Substitutions in a Minibinder Against an S1 Motif Domain-Containing Protein

The target was an S1 motif domain-containing protein from leotiomyceta.

Target sequence: MALPGQILGPTSANSLGTGTHIQGTDLCASISGPILSQPSTSKTSKLPTVSIARTTGTLLPEVGTVILGKITRTGPRQANVTILALGSAGEHVCGDAFPALIRQQDIRATEIDKVKVAESFRVGDVVRATVISLGDERSYYLTTARNELGVVMAQSEWGNQMYPISWKEFQDPETGLRELRKVAKPV

Starting binder sequence: SLVFKELFKLLDKEMKDAGGPSDEEEWEALSEEEKEKISKKILKLAKKNGKKVKKMYKKIAKIFFNQ

Predicted complex (target, then binder):
Amino acid sequence: MALPGQILGPTSANSLGTGTHIQGTDLCASISGPILSQPSTSKTSKLPTVSIARTTGTLLPEVGTVILGKITRTGPRQANVTILALGSAGEHVCGDAFPALIRQQDIRATEIDKVKVAESFRVGDVVRATVISLGDERSYYLTTARNELGVVMAQSEWGNQMYPISWKEFQDPETGLRELRKVAKPV
Amino acid sequence: SLVFKELFKLLDKEMKDAGGPSDEEEWEALSEEEKEKISKKILKLAKKNGKKVKKMYKKIAKIFFNQ
């Protein structure tokens, strides 16, 4: 078991593998986990490849991963999300937060030109979404363009927890007021 | 986490018990009067479960926002 920052050996004797990085002349663990060393199969490299296997309990978002995230900002053409958990029921809570966004065109599967971000998400909403791209270096790209994706938890303007009452609305049970959302239907 | 599964199961049951359709397309085909009738039934069922739902939301908020 390696710890992050642990020196694994010299770069003169070991090739860089998954979960490792070079610091000076040393190969170092980038993550915690079991150390794996595999013999070279390359004709141009004779050095074993040293990797760190990812332990259970920490996963990274990939294309197709369902996530739970929090809306952190909305604009006219996108909603910004922080990915907080992986899995449709949040089975894996992330140790680090991953920045992401939902583009206007990715909110609903139909009537894309009529979709309004402000009628779909509010800051503070918890959303279920699927990763569709690893994006650029800054953010994952997400979609809610399926019935089971969208807002799963929302607070009202008055700070009260709301209940979903349709595919398009949540209702504040204290004030009786309704708010539009892209509502996630449970599968 | 298990709390989200319980919440989603409860919310789905409320929609079904209120007589709501199984998908968004069927919902959009309903008249506004029918939609309103179903929405009022959903809210009534949600209020009946109110303490349970509030506890679930508090648990979720602790996990995601107040670690």
């Amino acid at each position: 078991m390696a710890l992050p920052g642990q020196i694994l050996g010299p770069t003169s004797a070991n090739s860089l593998g998954t979960g490792t990085h070079i610091q000076g002349t040393d190969l170092c663990a980038s993550i915690s986990g079991p150390i794996l060393s595999q013999p070279s199969t390359s004709k141009t490299s004779k050095l074993p490849t040293v990797s760190i296997a990812r332990t259970t309990g920490t996963l990274l978002p990939e294309v197709g991963t369902v996530i739970l995230g929090k809306i952190t900002r909305t604009g006219p053409r996108q909603a910004n999300v922080t990915i907080l958990a992986l899995g449709s029921a949040g089975e894996h809570v992330c140790g680090d937060a991953f920045p992401a966004l939902i583009r206007q065109q990715d909110i609903r599967a139909t009537e894309i030109d009529k979709v309004k971000v402000a009628e779909s998400f509010r800051v503070g909403d918890v959303v279920r979404a699927t990763v569709i791209s690893l994006g650029d270096e800054r953010s994952y790209y997400l979609t809610t363009a399926r019935n089971e994706l969208g807002v799963v938890m929302a607070q009202s303007e008055w700070g009260n927890q709301m209940y979903p009452i349709s595919w398009k609305e949540f209702q504040d049970p204290e004030t009786g007021l309704r708010e539009l959302r892209k509502v996630a239907k449970p599968v | 986490s298990l709390v989200f599964k319980e919440l989603f199961k409860l919310l789905d049951k409320e929609m079904k018990d209120a007589g709501g359709p199984s998908d968004e397309e069927e919902w959009e085909a309903l008249s506004e009067e029918e939609k309103e009738k179903i929405s009022k039934k959903i809210l009534k069922l949600a209020k009946k479960n109110g303490k349970k739902v509030k506890k679930m939301y508090k648990k979720i908020a602790k996990i995601f926002f107040n670690q």

All structures and binding effects here were computed, not measured, and may be mistaken.

The first mutant was F4Y+E28V. In the starting binder, the initial incumbent, F4 of helix 1 lay against target L68 and A89, while E28 of helix 2 formed a salt bridge with target K168. Predicted binding was reduced, and the mutant was discarded. It could not be placed reliably on the target, so its contacts were unknown. A hydroxyl in a nonpolar site or the loss of a charge pair could have been responsible.

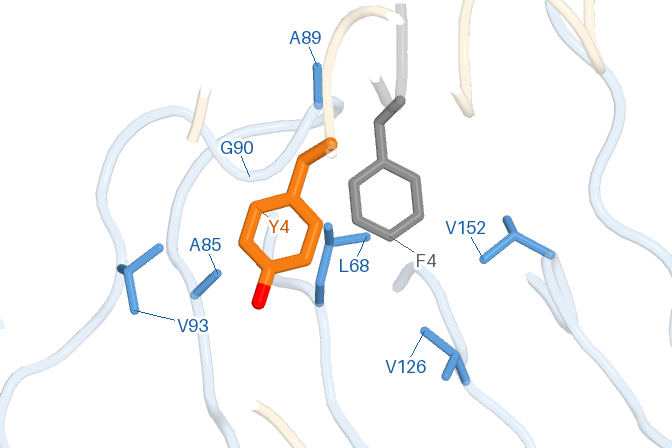
F4Y near target L68, A89 and V152, with the old side chain gray, the new one orange and target residues blue. In every panel, a dashed line is a polar contact in that particular model; the text goes by what most predictions agree on, which may be fewer bonds.

I60L altered a helix 3 residue that touched target M153. This left predicted binding essentially unchanged, and I60 was retained. Leucine reached the same methionine, suggesting that either branching pattern suited this hydrophobic contact.

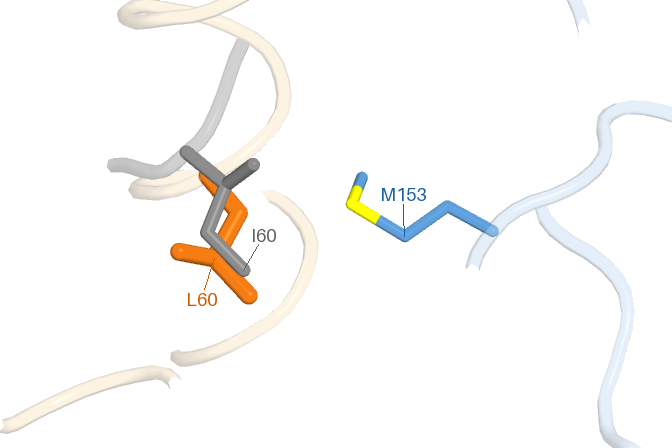
I60L beside target M153.

In S1V+F8L, the binder's terminal S1 had only grazed target A89, G90 and E91, whereas F8 in helix 1 had rested against target R128, V152 and P186. The pair reduced predicted binding and was dropped. No trustworthy arrangement of the complex emerged. Leucine may have filled the space left by the ring poorly, but an effect of V1 could not be excluded.

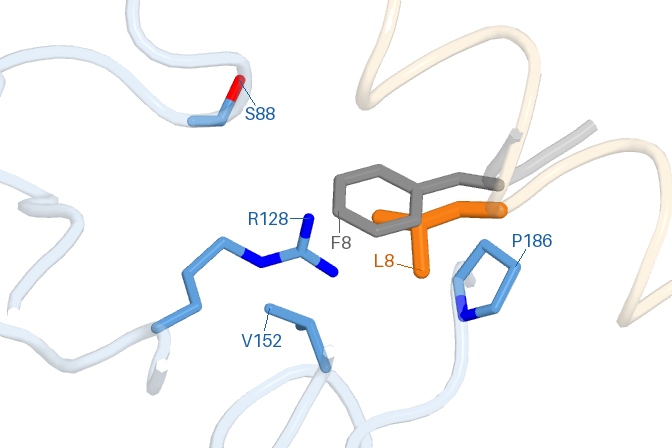
F8L with target R128, V152 and P186.

K5R exchanged one positive side chain for another in helix 1, where the lysine lay against target A89. Predicted binding stayed about the same, so the incumbent stood. The arginine gave up A89 and merely brushed target E91, apparently trading one minor contact for another.

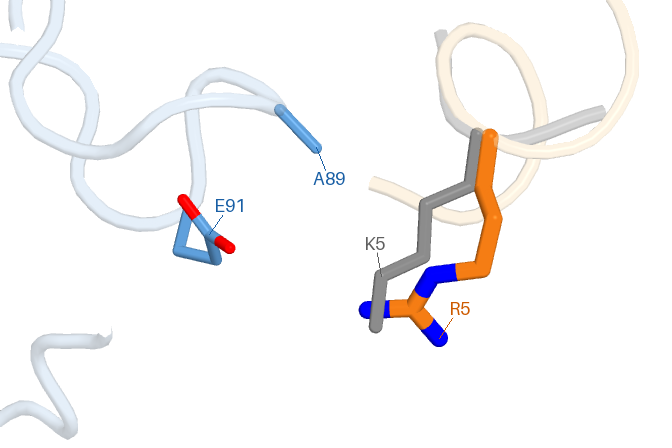
K5R near target A89 and E91.

F8M, on its own, replaced the binder ring that met target R128, V152 and P186. Predicted binding improved, and this mutant became the incumbent. Methionine kept V152 and P186 but left R128, while binder F4 gained target V152 and binder F64 gained target G90. A flexible, unbranched chain may have let neighboring groups settle closer than a rigid ring or a branched leucine would.

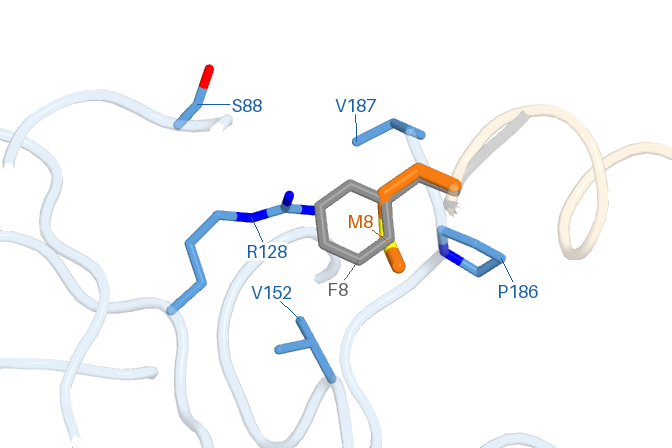
F8M with target R128, V152, P186 and V187.

F4I+F65V shrank two aromatic residues of the binder. F4 had contacted target L68, A89 and V152, and F65 in helix 3 had contacted target K70, L84 and V126. Predicted binding was reduced, and both phenylalanines stayed. I4 no longer reached V152, V65 made no persistent contact, and binder F64 exchanged target A85 and G90 for V126. The smaller side chains probably left this largely nonpolar surface underfilled, though the cost could not be divided between them.

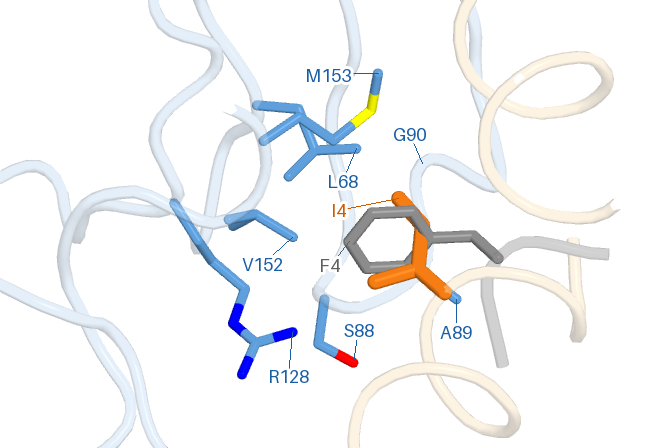
F4I near target L68, A89 and V152.

E24Q removed the charge from a helix 2 residue that paired with target R108 and leaned on target W167. There was no appreciable change in predicted binding, and the substitution was not adopted. Glutamine kept W167, but the R108 salt bridge disappeared, as did that between binder E28 and target K168. Such pairs may contribute little when water competes for the charges.

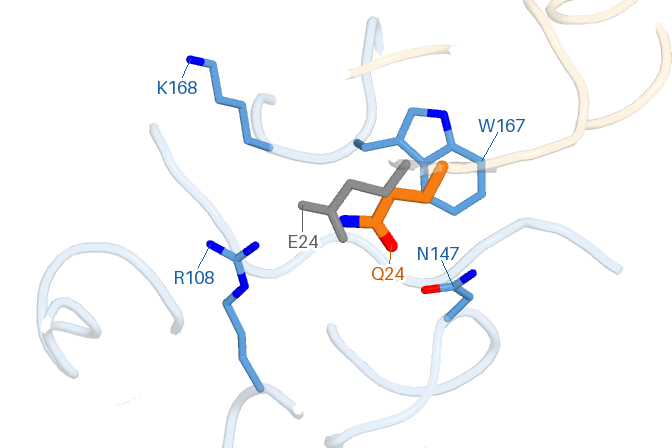
E24Q with target R108, W167 and K168.

L43F enlarged a helix 3 residue that touched target Q171 and P173 in the incumbent. The result was improved predicted binding, and L43F joined F8M. The ring kept both partners and added target Y163, I165 and D172, although binder K47 lost its contact with P173. The broad aromatic face probably covered surface that leucine was too small to fill.

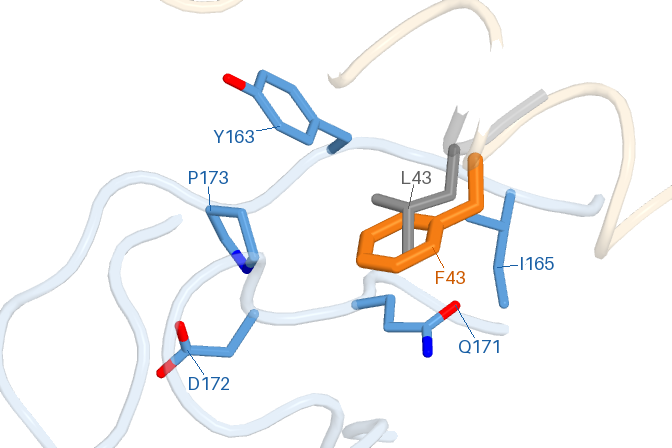
L43F among target Y163, I165, Q171, D172 and P173.

E24Q was then tried in the new incumbent, where binder E24 still met target R108 and W167. Again predicted binding was effectively unchanged, and E24 remained. The same salt bridges were lost and the W167 contact survived, while binder Y57 picked up target Q155. The charge thus seemed dispensable in both backgrounds.

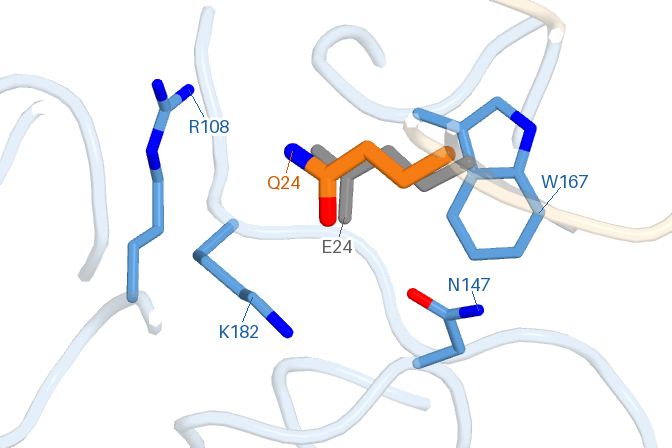
E24Q near target R108, N147 and W167.

Y57F took the hydroxyl from a helix 3 ring lying against target M153 and Q161. Predicted binding held about level, and the tyrosine was kept. Phenylalanine made the same contacts, which implied that the ring supplied most of what this position offered.

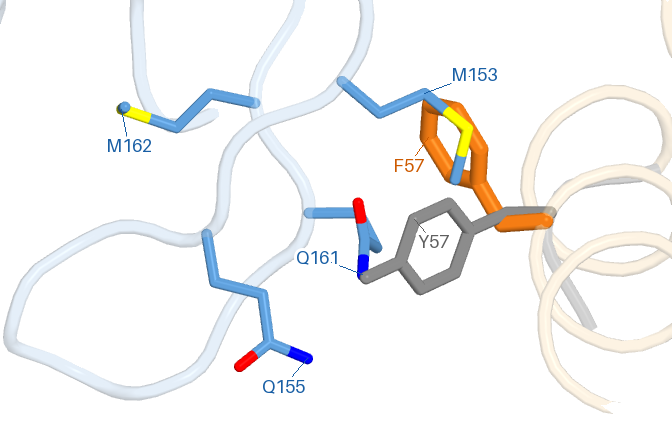
Y57F beside target M153 and Q161.

E24N put a shorter, neutral side chain in place of the binder glutamate that engaged target R108 and W167. With predicted binding nearly unchanged, it was not carried forward. Asparagine lost the salt bridge yet still touched W167, so neither the charge nor the full length of glutamate appeared necessary.

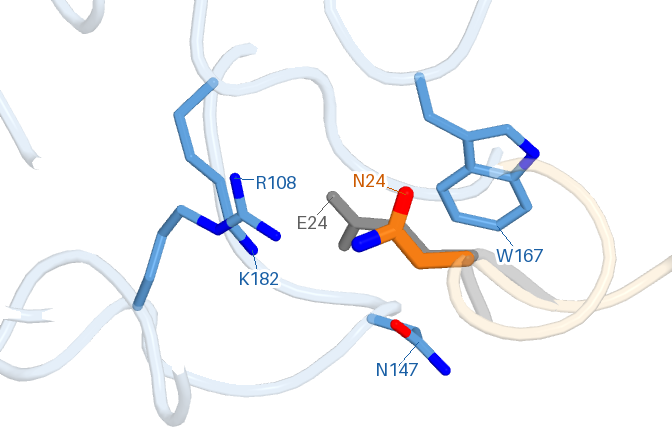
E24N with target R108 and W167.

M15W introduced a large ring into helix 1, where methionine had touched only target W167. This improved predicted binding, and the mutant took over as incumbent. Tryptophan contacted target P164, S166, W167, V183, K185 and P186 and formed a hydrogen bond to the P164 backbone. Binder D12 gained a salt bridge to K185 and binder E24 a backbone hydrogen bond to target N147, while binder S22 lost its bond to K185. The indole likely suited the site because it combined a wide nonpolar surface with an NH donor.

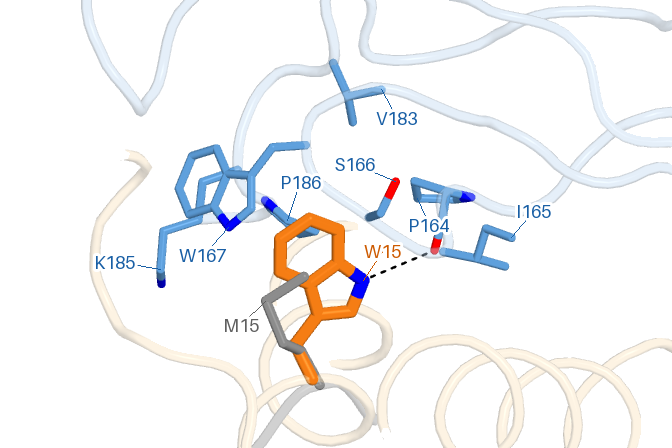
M15W among target P164, S166, W167, V183, K185 and P186.

D12L+G20M added two hydrophobic side chains to the binder. D12 in helix 1 had paired with target K185 and touched P186, while G20, in the following loop, had no lasting target contact. Predicted binding was improved, and both substitutions entered the incumbent. L12 lay along target K185, P186 and V187, and M20 reached target S166 and W167. Binder S22 recovered its bond to K185, binder W27 gained target K168, and the E24 bond to N147 was lost. Added nonpolar contact plausibly outweighed the sacrificed salt bridge, but neither substitution could be credited alone.

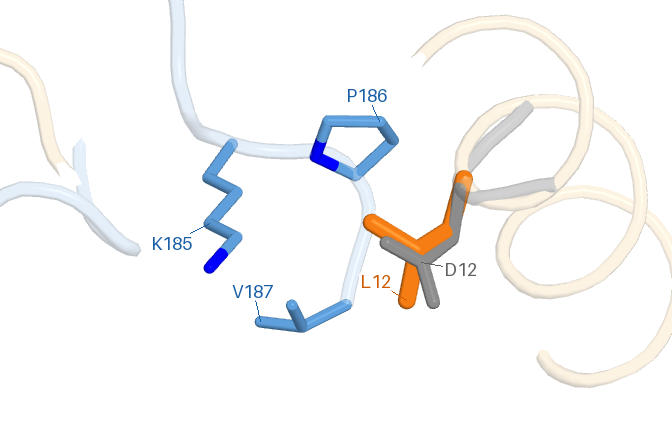
D12L beside target K185, P186 and V187.

D23T changed a binder loop residue that only skimmed target N147 and W167. Predicted binding was much as before, and D23 stayed. Threonine was equally peripheral, consistent with a position too loosely engaged for this exchange to matter.

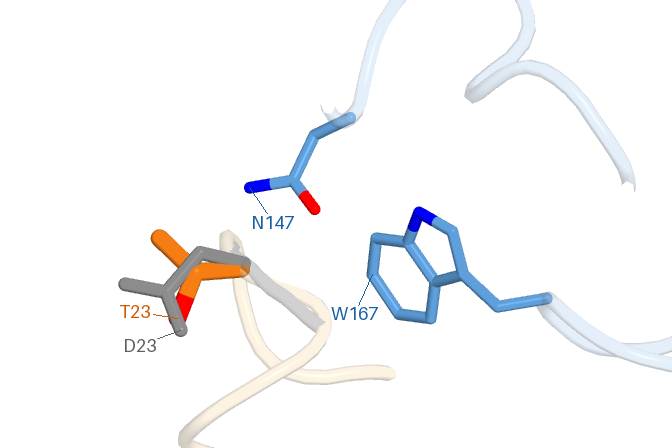
D23T near target N147 and W167.

L12R+W27L replaced the binder leucine lying along target K185, P186 and V187, together with the helix 2 tryptophan covering target S166, W167 and K168. A reduction in predicted binding followed, and the incumbent was kept. R12 retained P186 and V187 and made a hydrogen bond to the V187 backbone, but left K185. L27 touched only W167. Binder M8 also lost target P186 and V187, and binder M20 lost W167. A positive charge near K185, a smaller side chain at position 27, or both may have loosened the surrounding interface.

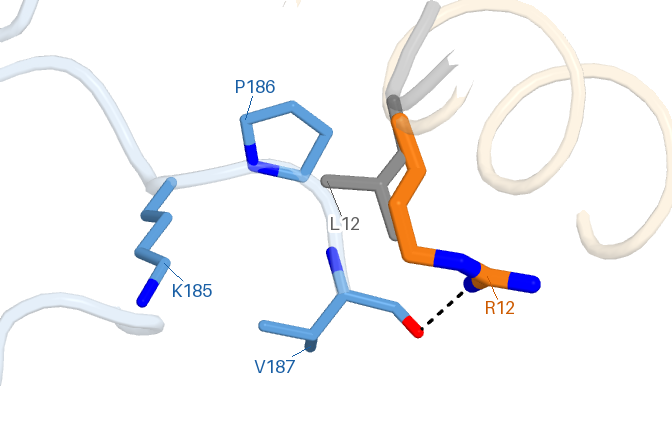
L12R with target K185, P186 and V187.

A46F+V53Y placed rings at two helix 3 positions whose small side chains both touched target Y163. Predicted binding came out roughly unchanged, and neither was adopted. Both rings met Y163, and F46 also reached target P164. Binder Y57 gained Y163 but lost a hydrogen bond to the backbone of target M162. The extra bulk mostly met a residue already covered, which may explain why it brought no net benefit.

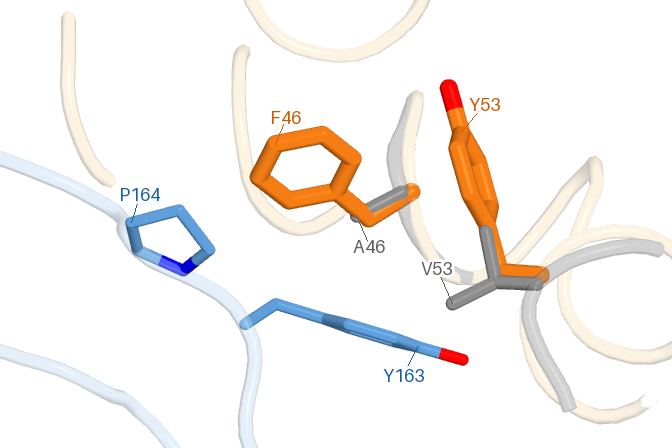
A46F and V53Y with target Y163 and P164.

The best design overall carried F8M+D12L+M15W+G20M+L43F. Its predicted binding was greatly improved over the start, and its interface was modelled with confidence.

Final binder sequence: SLVFKELMKLLLKEWKDAGMPSDEEEWEALSEEEKEKISKKIFKLAKKNGKKVKKMYKKIAKIFFNQ

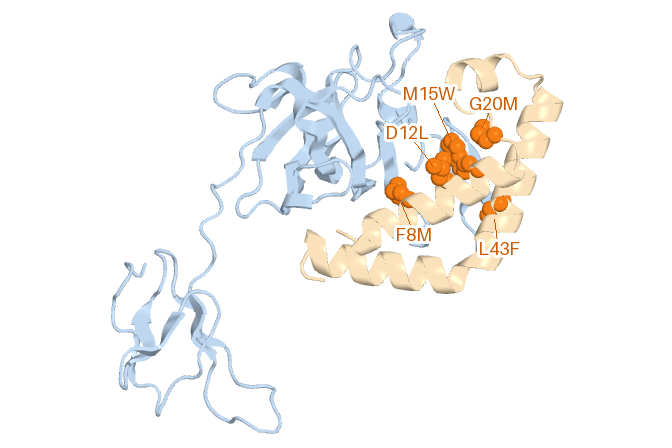
The whole final complex, with the target pale blue, the binder pale orange and side chains that differ from the start as orange spheres.

For this target, the predictions favored broad hydrophobic coverage at particular sites. They preferred tryptophan at binder position 15, between target W167 and P186 and bonded to the P164 backbone; phenylalanine at 43, against target Y163, I165 and P173; and flexible methionine at 8, beside target P186. Leucine at 12 and methionine at 20 were favored as a pair. Binder F4 and F64 covered the patch around target L68, F65 met target L84 and V126, and W27 covered target S166 to K168.

The predictions argued against shrinking the rings at binder positions 4, 27 and 65, or introducing Y4, L8 or R12, although each of these was tested only alongside another substitution. They were largely indifferent to the E24 salt bridge, the Y57 hydroxyl, modest exchanges at 5, 23 and 60, and added bulk at 46 and 53 together. What they favored most were side chains shaped to reach target surface that the binder had left uncovered.